Biochemist: The target is a putative ATP-dependent zinc protease domain-containing protein from a Candidatus Woesearchaeota archaeon: MEKRAVYKGKSVVGLVEDVTVFGKNKGKKLRARIDTGATKSSIDKDLVKELGIGPVIGKRWVKSAHGTTLRPVVKIKIKLSKRKMNYKFTIADRKHMRYKILIGQNILQKHFLIDPSK

The starting nanobody, numbered sequentially along its chain, is: QVKLEESGGGSVQAGGSLRLSCAASGHSIRNYVMGWFRQVPGKEREGVARILTELDITWYADSVRDRFTISQDNAKNTVYLQMNSLKLEDTAIYYCTLEDLPDEGSSPSRFVWGQGTQVTVSS

Computed backbone of the complex, before any changes:
């Protein structure tokens, strides 16, 4: 059974989706992790450098099992499920992670519904 | 109080190079965005280069891309601006900045400014 792409005016996304990330003068299409457990979205620092993303507009202290770290905040234009909008991302070192982009609640709560079977 | 002391300015012929230094005292630069602005008399100050010291991520104005390099020496609490292939239009007062980013980007950044150092490029 084919899953619905739109439900009640919201885009339906799975646990991993194609996202286009737009930087200065170029964009890049990547697989992104959709993470309902993450309050904020994050992007790998090397991808930020590659795409010329900026300026940094703020900071966020992020708690983890290893302590509290400061993560910069940037605003990035992305296309996710045909929606092209600007969202805030924290910049993190994700070099050893499978996905260089994590889409969290700050993005998902606006125009998206999550279907883990998709 | 954070104080910023610039050095390395001066006069150079077009095509030459200069290296500016900015030593910070009072606080570590690790949790800030360090940067360089420049101002031509009669014009607004413009950003030249910024470095996010914690992650060593840099940004440049289009006018200086591939000619200028910002870098840091965390042990000396210092940032540098290497200026190569200098042009007449690079003539300006160069200011070192320390930028304290707002939480969640909810307000403008707060800046600490150095006194500035003159760079003059002649033909």
């Amino acid at each position: 059974m084919e899953k619905r792409a739109v439900y009640k005016g919201k885009s339906v996304v799975g646990l991993v989706e194609d996202v286009t990330v737009f930087g200065k003068n170029k964009g890049k299409k990547l697989r992104a992790r959709i993470d309902t457990g993450a309050t904020k979205s994050s992007i790998d620092k090397d991808l930020v450098k590659e795409l010329g993303i900026g300026p940094v507009i703020g900071k966020r202290w992020v708690k983890s099992a290893h302590g509290t770290t400061l993560r910069p905040v940037v605003k990035i234009k992305i296309k996710l499920s045909k929606r092209k909008m600007n969202y805030k991302f924290t910049i993190a070192d994700r070099k050893h992670m499978r996905y260089k982009i994590l889409i969290g609640q700050n993005i998902l709560q606006k125009h998206f519904l999550i279907d883990p079977s998709k | 109080q954070v104080k910023l002391e610039e050095s390395g300015g001066g006069s150079v012929q077009a095509g030459g190079s200069l290296r500016l230094s900015c030593a910070a005292s009072g606080h570590s630069i690790r949790n800030y965005v360090m940067g360089w602005f420049r101002q031509v008399p009669g014009k607004e100050r413009e950003g030249v280069a910024r470095i996010l010291t914690e992650l060593d991520i840099t940004w440049y104005a289009d006018s200086v891309r591939d000619r200028f390099t910002i870098s840091q020496d965390n042990a000396k609490n210092t940032v540098y601006l290497q200026m190569n292939s200098l042009k007449l239009e690079d003539t300006a007062i160069y200011y070192c900045t320390l930028e304290d980013l707002p939480d969640e980007g909810s307000s403008p950044s707060r800046f600490v400014w150095g006194q500035g150092t003159q760079v003059t490029v002649s033909s």

Structural biologist: All structures and binding changes here are computed, and none is confirmed by experiment.

Biochemist: What do W59D in the binder's CDR2 and E104K in its CDR3 do?

Structural biologist: The starting design has no reliable placement on the target, so neither original residue has assignable contacts. The pair gives a predicted loss. The variant cannot be placed either, leaving the cause unexplained, and the starting design stays.

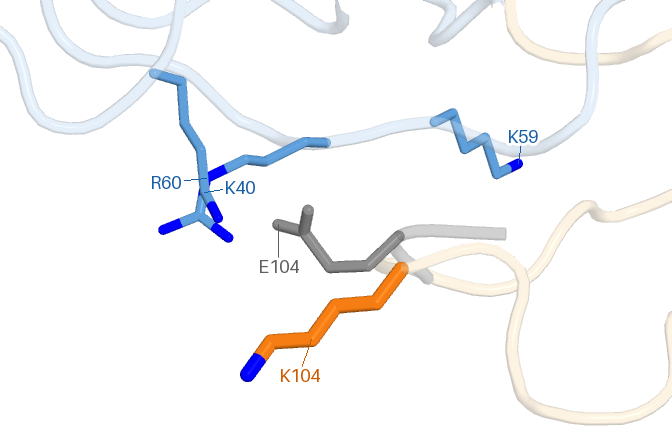
Binder substitution E104K, with the old side chain gray, the new one orange, and target K40, K59 and R60 blue. Here and below, any dashes link polar atoms that lie close in one sampled model; a bond that most other predictions lack is treated as absent in the text.

Biochemist: What about L55F in CDR2, where the leucine likewise has no defined partners?

Structural biologist: Predicted affinity rises sharply, making this the best design so far. The binder now settles into a clear pose, with F55 against target K45, P72, I91 and A92 and a backbone hydrogen bond to target K49. The larger aromatic side chain probably anchors it in this mostly nonpolar patch.

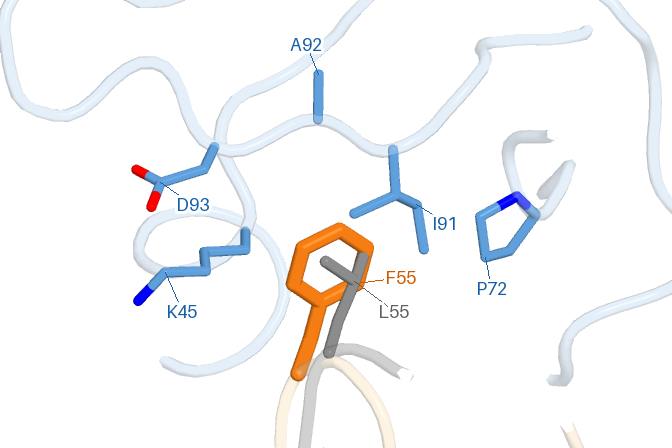
L55F beside target K45, P72, I91, A92 and D93.

Biochemist: Keeping F55, what happens with R50K in CDR2 and L101P in CDR3?

Structural biologist: R50 grazes target P55 and V56, while L101 rests on target V56, G58 and K59. Together the substitutions are predicted to diminish binding, and both are dropped. K50 has no stable partner, and P101 loses K59. Binder V33 gains target V56, but binder I57 loses target I91. Poorer packing may be responsible, though neither substitution is isolated.

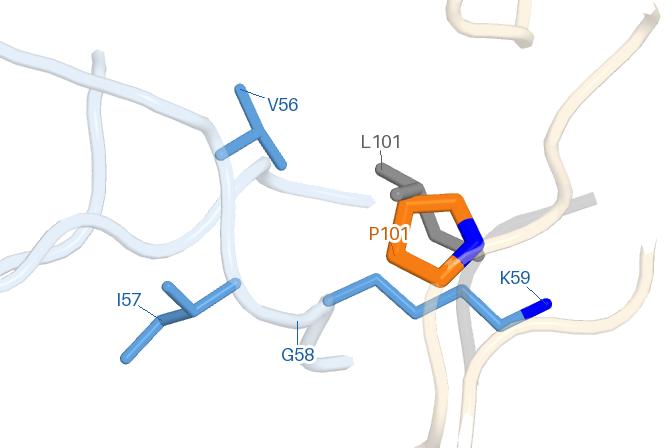
L101P beside target V56, I57, G58 and K59.

Biochemist: And W59A combined with D103Y in CDR3?

Structural biologist: Binder W59 hydrogen-bonds to the backbone of target I53 and covers G54, P55 and V56; D103 only brushes target K59. Predicted affinity is about unchanged, so the pair is not kept. A59 loses those contacts, while Y103 lies against target K59, W61 and L70 and hydrogen-bonds to W61. One effect may cancel the other.

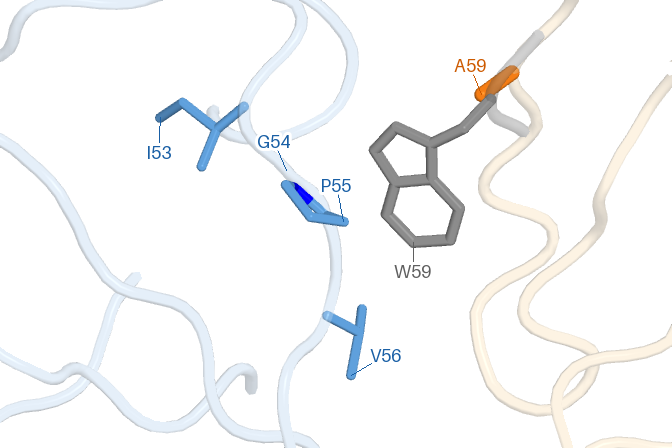
W59A beside target I53, G54, P55 and V56.

Biochemist: What does E104M do?

Structural biologist: Binder E104 forms salt bridges with target K40, R60 and K88, plus a main-chain hydrogen bond with K59. Predicted binding holds roughly steady, and glutamate stays. Methionine retains that hydrogen bond and touches target I57, G58, R60, V73 and K88, so nonpolar packing seems to compensate for the missing charge pairs.

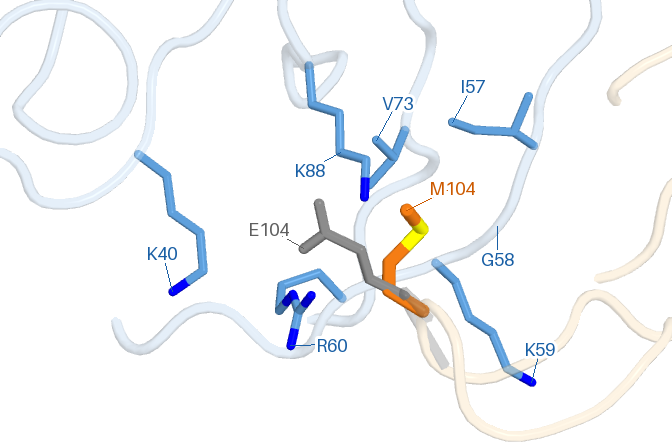
E104M among target K40, I57, G58, K59, R60, V73 and K88.

Biochemist: How do D56G and I57D fare in CDR2?

Structural biologist: D56 skims target K49, and binder I57 nestles against target V48, K49 and I91. The predicted loss is large, and neither is retained. No dependable pose remains. A carboxylate on that greasy surface could be costly, and glycine could loosen the loop, but this design cannot separate them.

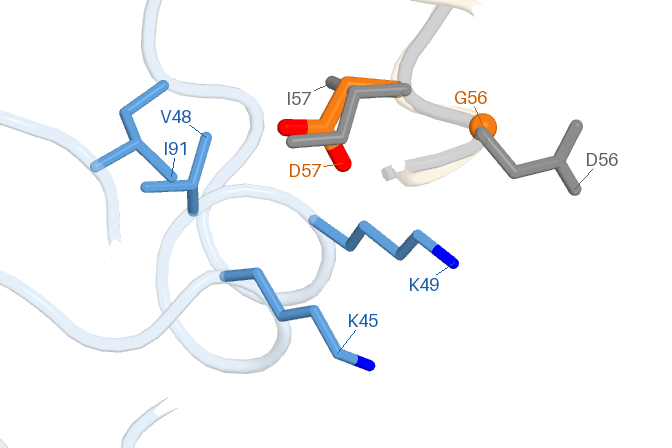
I57D and D56G overlaid on the earlier pose, with target K45, V48, K49 and I91.

Biochemist: What about F55E with L101D?

Structural biologist: F55 occupies the patch around target P72 and I91, and L101 covers target V56, G58 and K59. Predicted affinity falls steeply, so both are discarded. The binder loses its defined placement, plausibly because two hydrophobic contacts give way to charges that prefer water.

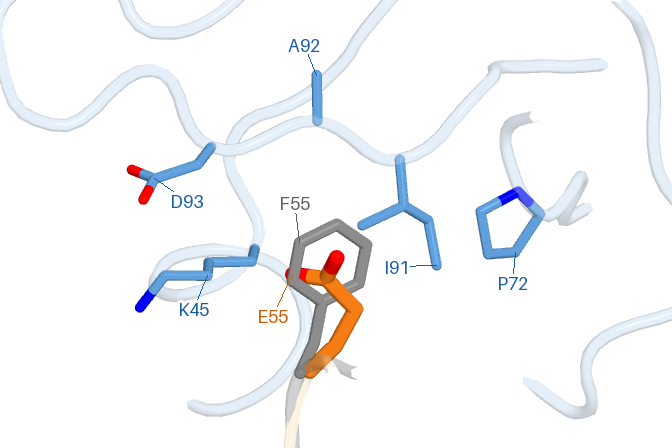
F55E overlaid on the earlier pose, with target K45, P72, I91, A92 and D93.

Biochemist: And I57E alone, replacing the binder isoleucine that meets target V48, K49 and I91?

Structural biologist: It is predicted to diminish binding greatly and is set aside. Again the pose is unresolved. Despite the nearby target lysines, this spot appears to need nonpolar packing more than an opposite charge.

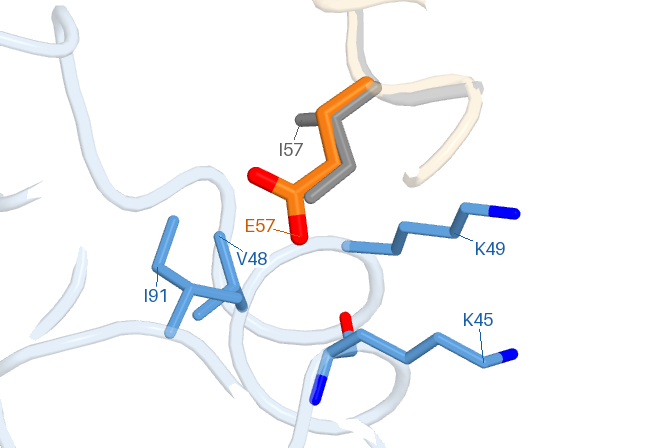
I57E overlaid on the earlier pose, with target K45, V48, K49 and I91.

Biochemist: Binder D103 makes only glancing contact with target K59. What does D103Y do by itself?

Structural biologist: It brings a predicted gain and joins F55 in the best design so far. Tyrosine packs against target K59, although binder E104 loses its packing on target K88. The ring probably offers the lysine's hydrocarbon stem more surface. This also suggests that W59A carries a cost in the earlier pairing.

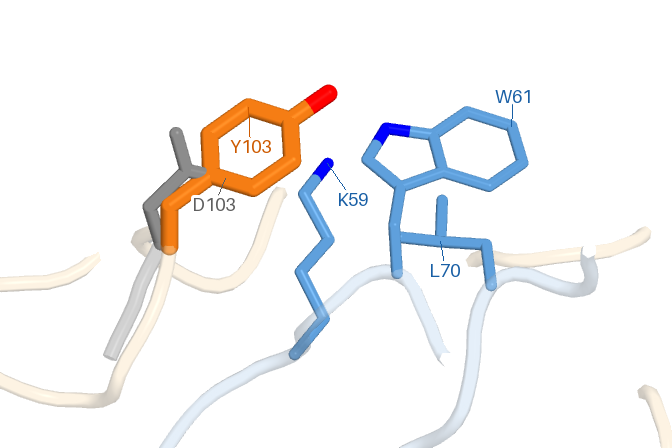
D103Y beside target K59, W61 and L70.

Biochemist: On that background, what does I57M do at the binder's contact with target V48, K49 and I91?

Structural biologist: Predicted affinity decreases sharply, so isoleucine stays. Methionine reaches the same residues and target K45 too, so the contacts don't explain the loss. Perhaps the stiffer, branched isoleucine fits better.

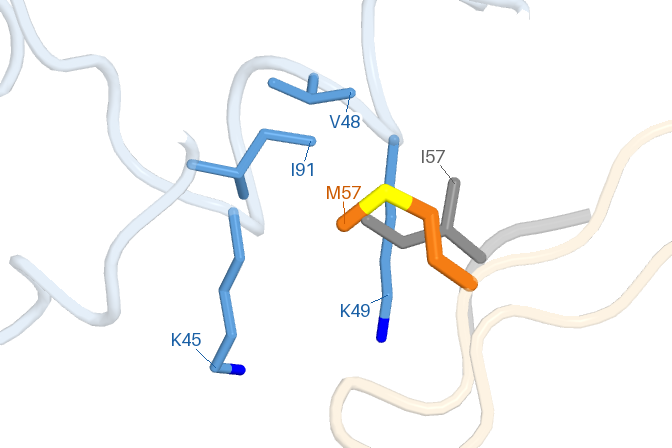
I57M beside target K45, V48, K49 and I91.

Biochemist: And I57T, replacing the same isoleucine against that patch?

Structural biologist: A large predicted loss rules it out, and the binder's position becomes uncertain. Threonine keeps the branching but is smaller and polar, which suggests that this site needs both isoleucine's shape and its hydrophobic bulk.

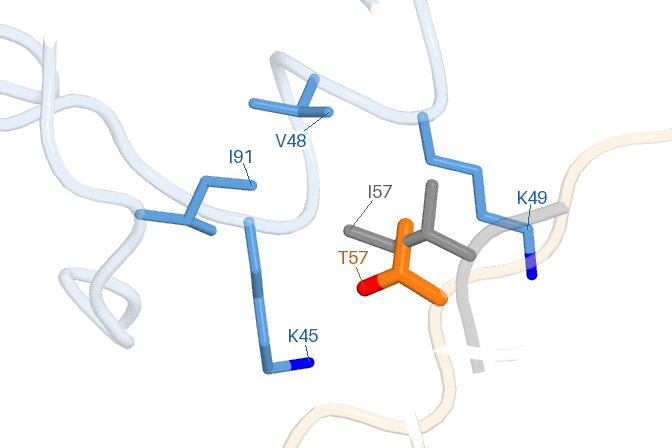
I57T beside target K45, V48, K49 and I91.

Biochemist: Binder L101 lies along target V56, G58 and K59. What happens with L101H?

Structural biologist: Predicted affinity falls a long way, and leucine remains. Histidine hydrogen-bonds to the target V56 backbone and touches target V56, I57 and G58, but loses K59. Binder V33 and L52 gain target V56, binder I57 trades target I91 for K45, and binder W59 and P102 lose target V56 and G58, respectively. The polar ring apparently disturbs the surrounding fit more than its hydrogen bond repays.

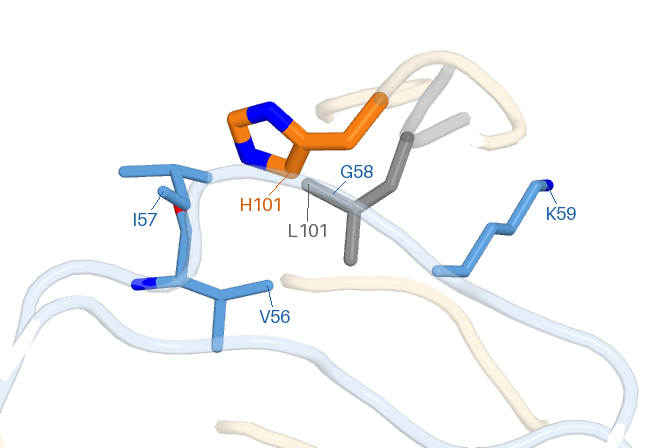
L101H beside target V56, I57, G58 and K59.

Biochemist: What about L101D alone, on that same target strand?

Structural biologist: This is predicted to diminish binding severely and is not carried forward. No convincing pose emerges. Short, charged aspartate probably cannot replace leucine's packing, even with target K59 nearby.

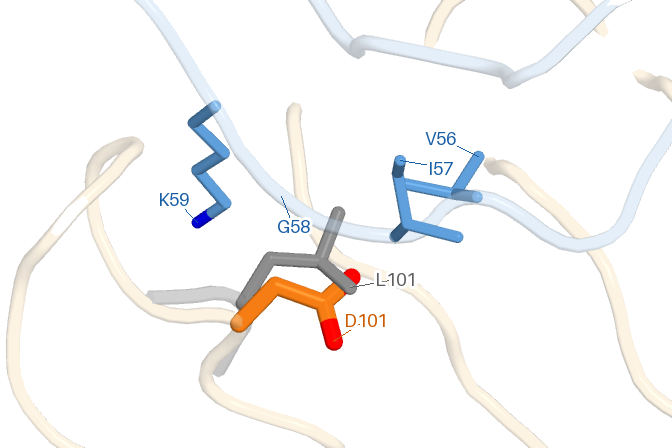
L101D beside target V56, I57, G58 and K59.

Biochemist: How about T58A in CDR2 with R110K in CDR3?

Structural biologist: Neither original residue touches the target consistently. The pair is predicted to boost binding, and both enter the best design so far. The new residues also lack stable contacts, but binder R50 gains a hydrogen bond to the target V56 backbone, and binder D56 a backbone hydrogen bond to target K49. The benefit may come indirectly from loop positioning, and neither substitution can be credited alone.

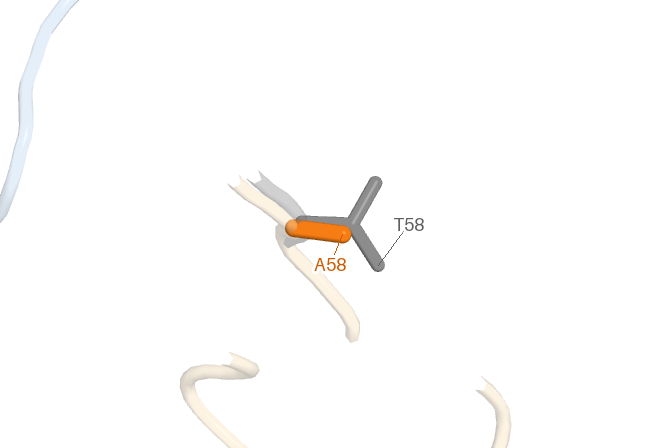
T58A, with no target residue close enough to draw.

Biochemist: From there, what does L101P do alone?

Structural biologist: L101 now has a backbone hydrogen bond to target K59 alongside its packing on V56, G58 and K59. Predicted affinity decreases, so leucine is kept. Proline holds V56 and G58 but loses K59. Binder V33 and L52 pick up target V56, while binder R50 loses its hydrogen bond there. Proline's shorter reach and constrained backbone likely suit this strand less well.

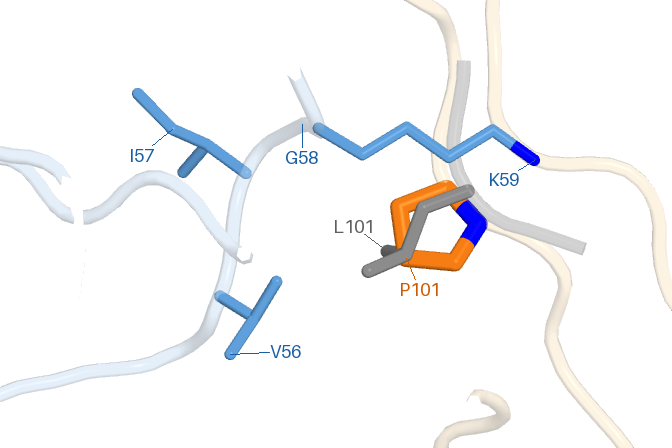
L101P beside target V56, I57, G58 and K59.

Biochemist: L52 in CDR2 leans on target P72. What follows from L52R?

Structural biologist: The result is a large predicted loss, and the substitution is dropped. The binder has no trustworthy pose, perhaps because long, charged arginine cannot fit a compact nonpolar contact.

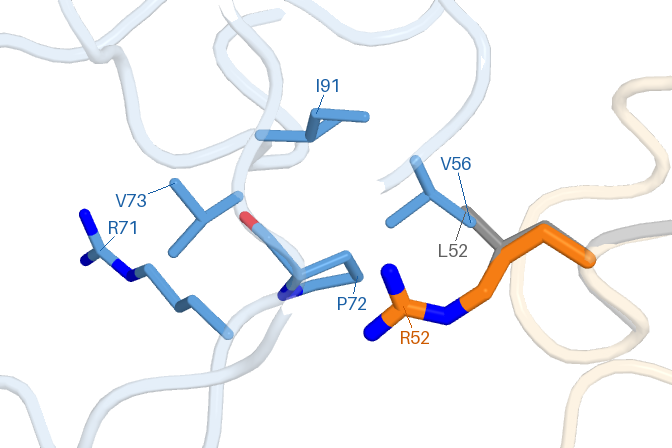
L52R overlaid on the earlier pose, with target V56, R71, P72, V73 and I91.

Biochemist: And F55L together with D56G?

Structural biologist: F55 contacts target K45, P72, I91 and A92, and D56 has its backbone hydrogen bond to target K49. Predicted affinity falls sharply, and neither is adopted. Leucine loses A92, while glycine merely grazes K49. Losing the ring probably matters, given the earlier L55F result, but glycine may contribute.

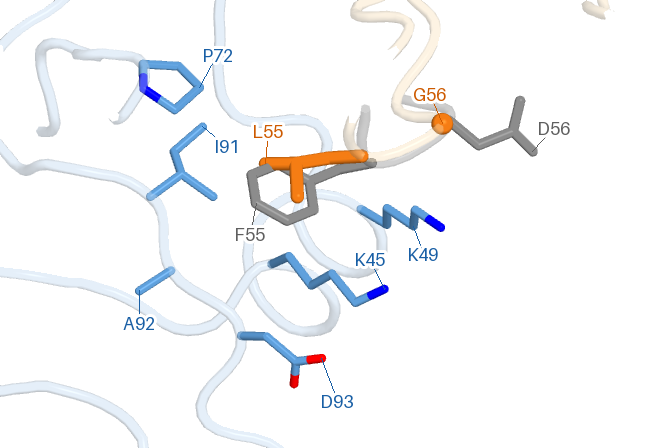
F55L and D56G beside target K45, K49, P72, I91, A92 and D93.

Biochemist: Which design is best overall?

Structural biologist: The one carrying L55F, T58A, D103Y and R110K, with a confidently modelled interface and a large predicted gain over the start: QVKLEESGGGSVQAGGSLRLSCAASGHSIRNYVMGWFRQVPGKEREGVARILTEFDIAWYADSVRDRFTISQDNAKNTVYLQMNSLKLEDTAIYYCTLEDLPYEGSSPSKFVWGQGTQVTVSS

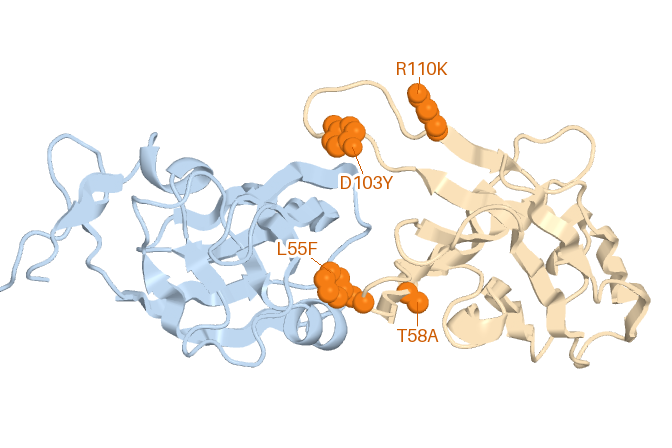
The final complex, with the target pale blue, the binder pale orange and side chains that differ from the start as orange spheres.

Biochemist: So what does this target want from a binder?

Structural biologist: The predictions favor closely fitted hydrophobic residues in CDR2: aromatic F55 against target P72, I91 and A92, branched I57 against V48 and the neighboring lysines, L52 on P72, and probably W59 across target I53 to V56. Binder R50 and D56 add hydrogen bonds, and framework D62 pairs with target K24.

In CDR3, they favor leucine at 101 along the target strand and tyrosine at 103 over target K59, W61 and L70. Target K59 also takes a salt bridge from binder D100 and main-chain hydrogen bonds from P102 and E104. Position 104 accepts either glutamate's salt bridges or methionine's packing.

They argue against arginine at binder position 52, giving up the ring at 55, and acids at 57 or 101, however many lysines lie nearby. Methionine or threonine at 57 and histidine or proline at 101 are also disfavored, so shape appears to matter alongside hydrophobicity.